# Replacements in a nanobody modelled against an LprI domain protein

The starting design was a 121-residue nanobody (VHH) modelled on a mostly helical face of a lysozyme inhibitor LprI N-terminal domain-containing protein from Betaproteobacteria. All structures were computed, and outcomes reflect predicted interface scores, not measured affinities.

Target sequence: MSAEFEYIAVDLDNDQKKLILKLASLWVRDEVTQADLNNNRKKWIRFRKYALSEVAGELAYYLNRSKNAYQSAYLDELIEHLEAYL

Starting design: QVQLQESGGGLVQAGGSLRLSCAASGRTEGINSMGWFRQAPGKEREFVAAIRVAGGSTNYADSVKGRFTISRDNAKNTVYLQMNSLKPEDTAVYYCAAAVEYKGGSPEEYWGQGTQVTVSS

A model of the two together, with the target as the first chain:
């Protein structure tokens, strides 16, 4: 069974979408993912599996270097949310 | 700033092998991960493989799993893509990309100019 065309739909609010676009832009260049992330009406954002994995890793990199407690908690929660779909 | 230079592309017969290299220079201490994308004529650029600097974990597109291997030289800011069992469908321009750590609130991404891989039947 090939996952070549598969997308994973992830429930995200608009603030989470903006953070992903800001911090992990390299990994979300796929046209479908870009369109969903930039559409304020969409709650279910389609990611390629590799993209979810790389976004989570990128956010974890920022979490490990963050000295802002609010940002750290927010990133940790978002990472756990994304990883639940993997 | 980071500069990426690909090498190793060329013409190869189906079933053959090629090894691509991507050397990073400049402010490389901030590189979080590196990877390869490819684009065939008339098609959308697609993901091929990525490797994380921390921990060395790798990720592959399903279409290349088992045939391609990404690796990184720990002492150098160079990644390699070993491409085995090449198929005509692998024909594309291969681009190296790097995700660079957030500094001052602005993440950076860098791309090489690409190297052509042509697989003949």
């Amino acid at each position: 069974m090939s996952a070549e065309f598969e997308y994973i739909a992830v429930d995200l609010d608009n603030d989470q979408k903006k953070l992903i676009l800001k911090l992990a832009s390299l990994w979300v260049r796929d046209e479908v993912t870009q369109a969903d992330l930039n559409n304020n009406r969409k709650k279910w954002i389609r990611f390629r599996k590799y993209a979810l994995s790389e976004v989570a890793g990128e956010l974890a990199y920022y979490l490990n270097r963050s000295k802002n407690a609010y940002q750290s908690a927010y990133l940790d929660e978002l990472i756990e949310h994304l990883e639940a779909y993997l | 700033q980071v500069q990426l230079q690909e090498s190793g592309g060329g013409l190869v017969q189906a079933g053959g092998s090629l090894r691509l290299s991507c050397a990073a220079s400049g402010r490389t201490e901030g590189i979080n991960s590196m990877g390869w994308f490819r684009q065939a004529p008339g098609k959308e650029r697609e993901f091929v493989a990525a490797i994380r600097v921390a921990g060395g974990s790798t990720n592959y597109a399903d279409s290349v799993k088992g045939r391609f291997t990404i690796s990184r030289d720990n002492a150098k800011n160079t990644v390699y893509l070993q491409m085995n069992s090449l198929k005509p469908e692998d024909t594309a321009v291969y681009y190296c990309a790097a995700a660079v750590e957030y500094k001052g609130g602005s993440p950076e991404e860098y791309w090489g100019q690409g190297t052509q891989v042509t697989v003949s039947s």

Numbering is sequential along each chain, not by an antibody scheme. Binder residues F37, F47, A50, A97 and W111 covered a hydrophobic patch formed by the target's L26 and W27, while the binder's N32, R52 and N59 made polar contacts with target E54 and E58. In CDR3, E101 and E109 formed salt bridges with target R65 and R29, respectively. Each variant was made from and compared with the baseline, the best design up to that point.

## S to Y at position 33, A to L at 50, A to M at 99

A50 in CDR2 rested against target W27. S33 in CDR1 and A99 in CDR3 only grazed target W27 and E58, with A99 also brushing L26. Predicted binding was far weaker, and no reliable pose emerged. Three larger side chains may have crowded the interface, though their effects could not be separated.

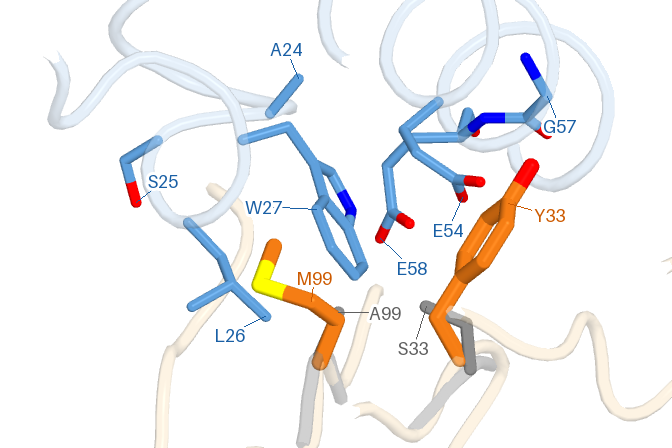
S to Y at position 33 and A to M at 99, overlaid on the earlier pose, with old side chains gray, new ones orange and target residues, including L26, W27 and E58, blue. Dashes in these pictures mark polar contacts in a single prediction; some don't hold up in repeat predictions, and the text doesn't count them.

## N to P at position 59

N59 in CDR2 lay against target Y50 and hydrogen-bonded to its backbone and to target E54. The modelled interface deteriorated sharply, leaving the binder's placement uncertain. Proline has no hydrogen-bond donor and restricts the backbone, and either property could explain the loss.

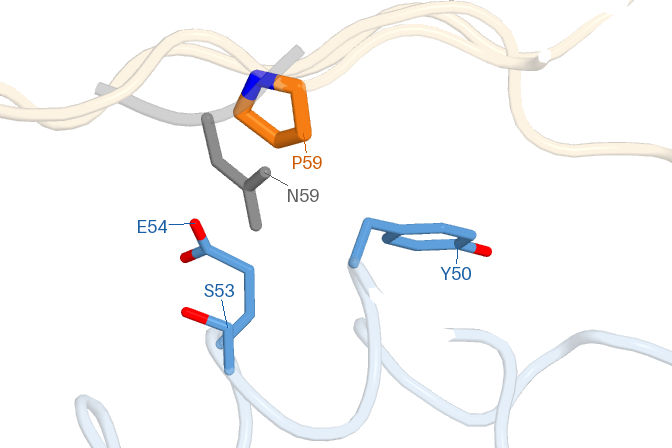
N to P at position 59, with target Y50, S53 and E54.

## R to Y at position 52

R52 in CDR2 formed salt bridges with target E54 and E58, hydrogen-bonded to the E54 backbone and touched G57. The variant was far inferior by the score and had no dependable pose. A neutral ring probably could not substitute for a positive charge shared between two carboxylates.

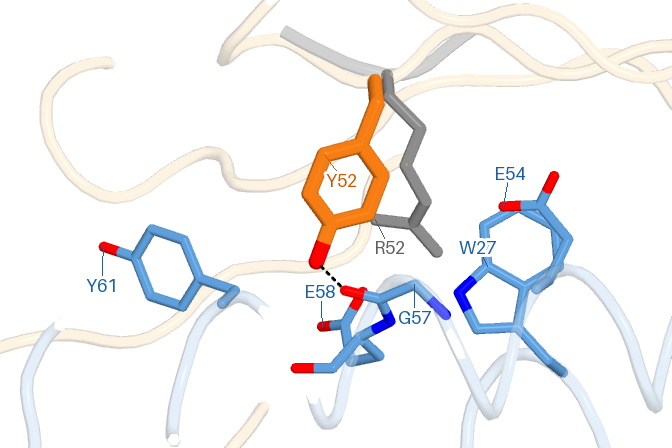
R to Y at position 52, with target E54, G57 and E58.

## A to D at position 99

A99 made only marginal contact with target L26, W27 and E58. Aspartate was expected to reduce affinity greatly, and the complex could not be modelled with confidence. A carboxylate would likely be costly to bury beside two hydrophobic residues and another acid.

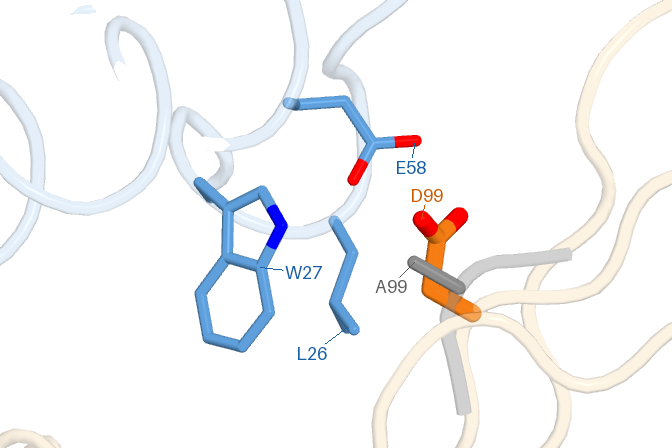
A to D at position 99, with target L26, W27 and E58.

## N to Y at position 32

N32 in CDR1 hydrogen-bonded to target E58 and leaned on target Y61. With tyrosine, predicted binding was much weaker, and no new contacts could be assigned. The long phenolic side chain may have been unable to fit while keeping the bond to E58.

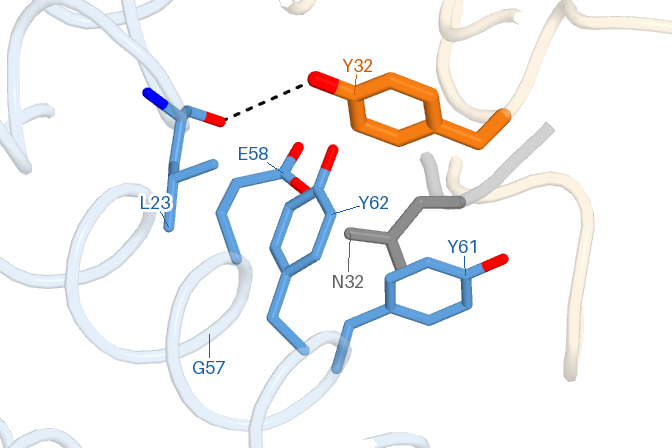
N to Y at position 32, with target E58, Y61 and Y62.

## N to D at position 32, S to G at 33, R to I at 52

All three original residues faced target E58: N32 through a hydrogen bond, S33 through a glancing contact and R52 through one of its salt bridges. The variant scored far below the baseline and gave no trustworthy pose. Removing a positive charge and adding a negative one probably suited this acidic surface poorly, although no replacement was isolated.

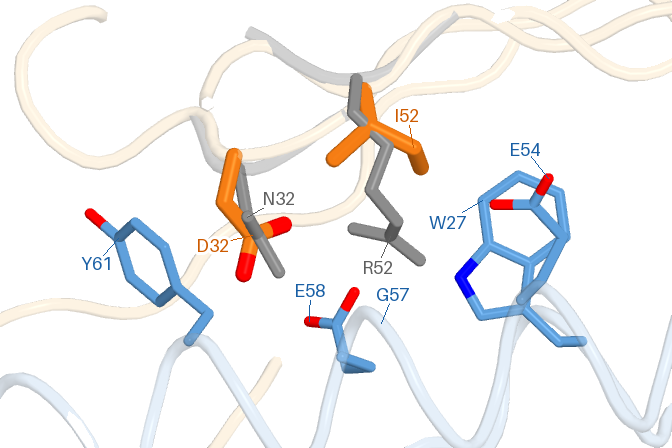
R to I at position 52 and N to D at 32, overlaid on the earlier pose, with target E54, E58 and Y61.

## S to T at position 33

S33 lay just within reach of target W27 and E58. The modelled interface improved, and this variant became the baseline. T33 packed against W27 and hydrogen-bonded to E58, while the binder's Y102 gained contact with target K22. Threonine keeps the hydroxyl and adds a methyl group, which plausibly filled a small gap beside the tryptophan.

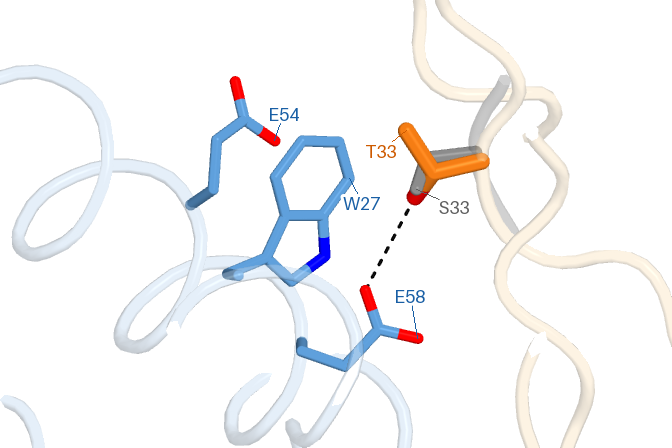
S to T at position 33, with target W27, E54 and E58.

## Y to L at position 102

Y102 in CDR3 touched target K22, and its backbone hydrogen-bonded to target Y62. Leucine was expected to enhance affinity and was carried forward with T33.

L102 itself had no consistent contact with the target. Elsewhere, binder E44 gained packing against target E31, binder E101 did so against target R65, and binder D62 hydrogen-bonded to the backbone of target E4. The bond from T33 to target E58 was lost, as was packing between A99 and target L26. The binder may have settled slightly differently, but these contacts did not clearly explain the gain.

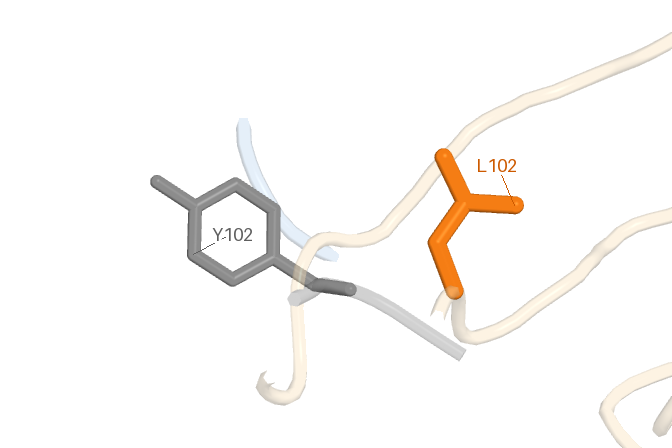
Y to L at position 102, with the old binder overlaid on the new pose and no target residue near enough to draw.

## A to M at position 97

A97, at the base of CDR3, sat against target L26. Predicted binding fell steeply, and the variant could not be placed reliably. Because binder residues F37 and W111 also contacted that leucine, there was probably little room for methionine.

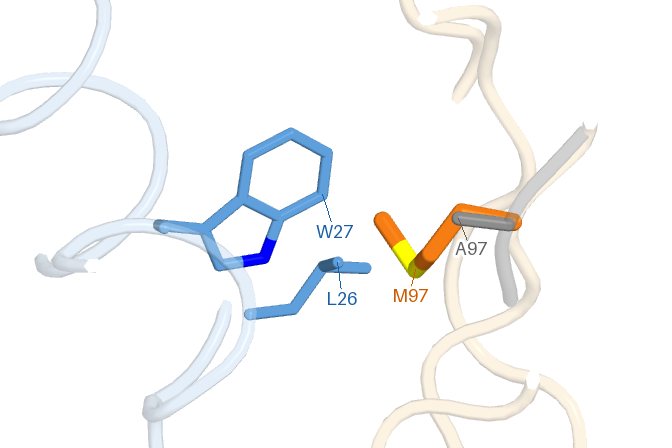
A to M at position 97, overlaid on the earlier pose, with target L26 and W27.

## N to Y at position 32, A to V at 98, E to Y at 101

N32 engaged target E58 and Y61, and A98 in CDR3 skimmed target L26. E101 lay against target Y61, Y62 and R65, with a hydrogen bond to Y61 and a salt bridge to R65. This combination was far inferior by the score, with no credible pose. Tyrosine at 32 had already been damaging alone, and losing the salt bridge may have added to the cost.

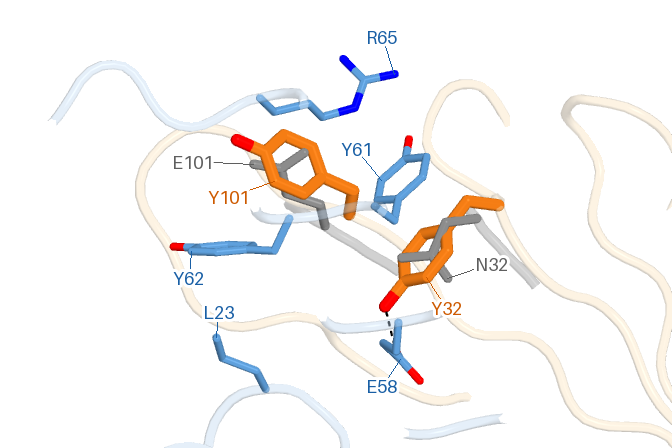
E to Y at position 101 and N to Y at 32, with target E58, Y61, Y62 and R65.

## P to Y at position 107

P107 in CDR3 contacted target K22, L23 and Y62. The replacement was expected to reduce affinity substantially. Y107 nevertheless touched target L23, A24, S25, E58 and Y62 and hydrogen-bonded to the L26 backbone, while binder T33 regained its bond to E58. The added contacts did not account for the outcome, though accommodating the large ring might have strained the loop.

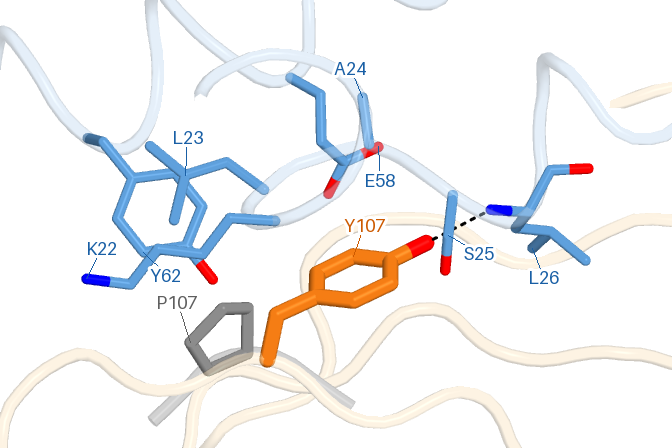
P to Y at position 107, with target K22, L23, A24, S25, L26, E58 and Y62.

## N to M at position 32, N to G at 59, E to M at 109

N32 and N59 hydrogen-bonded to target E58 and E54, respectively. E109 formed a salt bridge with target R29, touched L26 and hydrogen-bonded to S25 and the L26 backbone. The modelled interface deteriorated severely, and the pose became uncertain. Removing polar groups at three sites was the likely cause, although the share of each was unknown.

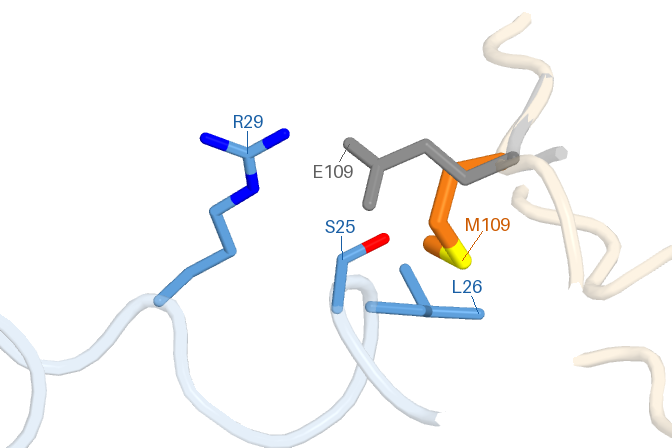
E to M at position 109, overlaid on the earlier pose, with target S25, L26 and R29.

## N to V at position 32, A to V at 98, E to Y at 101

In the baseline, N32 bonded to target E58, A98 scarcely reached target L26, and E101 paired with target R65 beside Y61 and Y62. Predicted binding was far weaker, without a dependable pose. Valine in place of tyrosine at 32 therefore did not rescue the other two replacements, perhaps because this combination also gave up the bonds to E58 and R65.

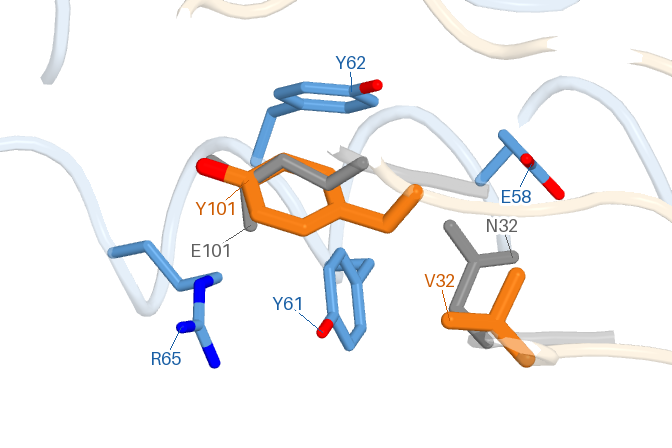
E to Y at position 101 and N to V at 32, with target E58, Y61, Y62 and R65.

## N to H at position 32, A to P at 99, P to V at 107

N32 contacted target E58 and Y61, A99 lay loosely beside target L26, W27 and E58, and P107 touched target K22, L23 and Y62. The variant was superior by the score, and all three replacements entered the baseline.

H32 kept the hydrogen bond to E58 and packed against both E58 and Y61. P99 rested on L26, and V107 retained contact with L23 and Y62. Binder N59 regained its bond to the target Y50 backbone. Target E4 lost its contacts with binder D62, but also its proximity to the like-charged binder E46. Histidine's preserved hydrogen bond and proline's compact nonpolar ring may both have helped, but no replacement could be credited individually.

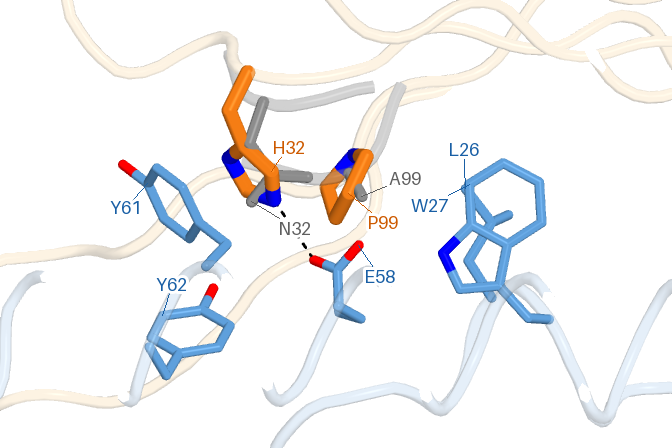
N to H at position 32 and A to P at 99, with target L26, W27, E58 and Y61.

## A to G at position 97, A to Y at 98, P to R at 99

A97 and P99 both pressed against target L26, which A98 touched only lightly. The replacements were expected to reduce affinity greatly, and no reliable complex was obtained. Together they probably disrupted the fit around L26 by removing a methyl group and introducing bulk and charge.

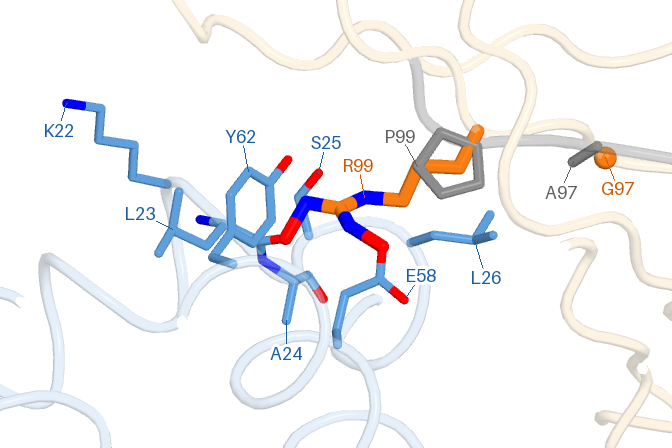
P to R at position 99 and A to G at 97, with target L23, L26, E58 and Y62.

## E to D at position 29

The binder's E29, in CDR1, had no persistent contact with the target. Predicted binding was essentially unchanged, and the baseline was retained. D29 likewise made no stable contact, so shortening this acid presumably mattered little.

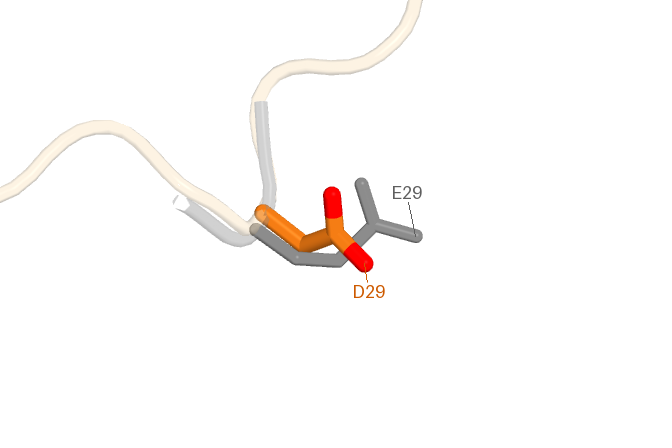
E to D at position 29, with no target residue near enough to draw.

## K to D at position 103

K103 lay in CDR3 without consistently touching the target. The variant scored about level with the baseline and was not adopted. D103 also found no lasting partner, which probably explained why a charge reversal was tolerated.

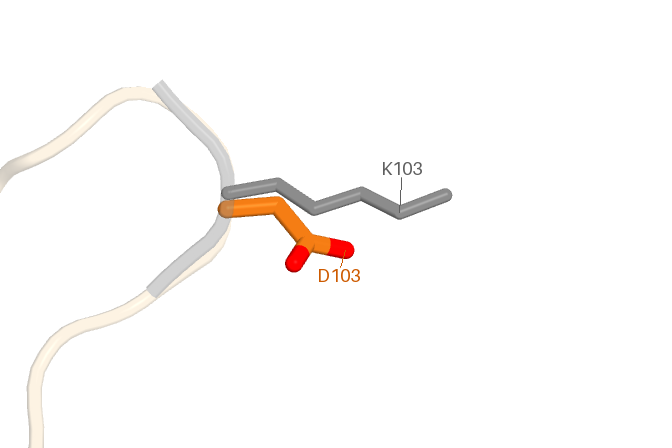
K to D at position 103, with no target residue within drawing range.

## The resulting design and what the predictions favored

The best design carried five replacements: N to H at position 32, S to T at 33, A to P at 99, Y to L at 102 and P to V at 107. Its interface was modelled with confidence, and its predicted binding was far stronger than that of the starting design.

Final design: QVQLQESGGGLVQAGGSLRLSCAASGRTEGIHTMGWFRQAPGKEREFVAAIRVAGGSTNYADSVKGRFTISRDNAKNTVYLQMNSLKPEDTAVYYCAAPVELKGGSVEEYWGQGTQVTVSS

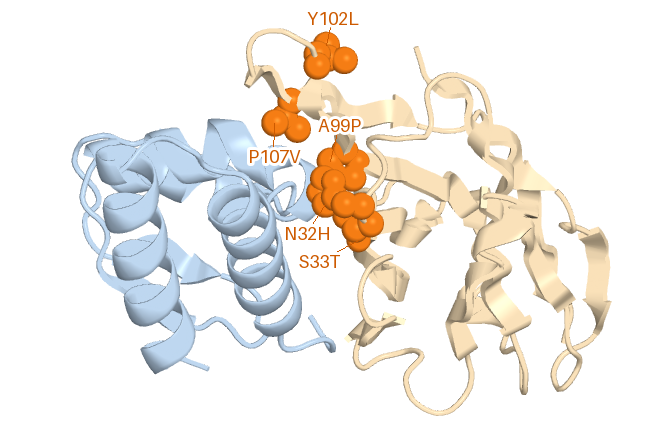
The whole final complex, with the target pale blue, the binder pale orange and side chains that differ from the start as orange spheres.

The predictions favored a close nonpolar fit around target L26 and W27. The binder supplied it through aromatic F37, F47 and W111, which were never varied, and compact residues: threonine at 33, alanine at 50 and 97, and alanine or proline at 99. Proline or valine at 107 suited target L23 and Y62. Leucine was preferred to tyrosine at 102, for unclear reasons.

Around this core, the predictions favored complementary polar groups. Target E54 and E58 were best met by arginine at 52, asparagine at 59 and a modestly sized hydrogen-bond donor, histidine or asparagine, at 32. Glutamates at 101 and 109 matched target R65 and R29, although they were replaced only in combinations. By these predictions, the changes to avoid were tyrosine at 32 or 107, added bulk or charge beside target L26 and W27, and loss of the partners for the target's charged residues.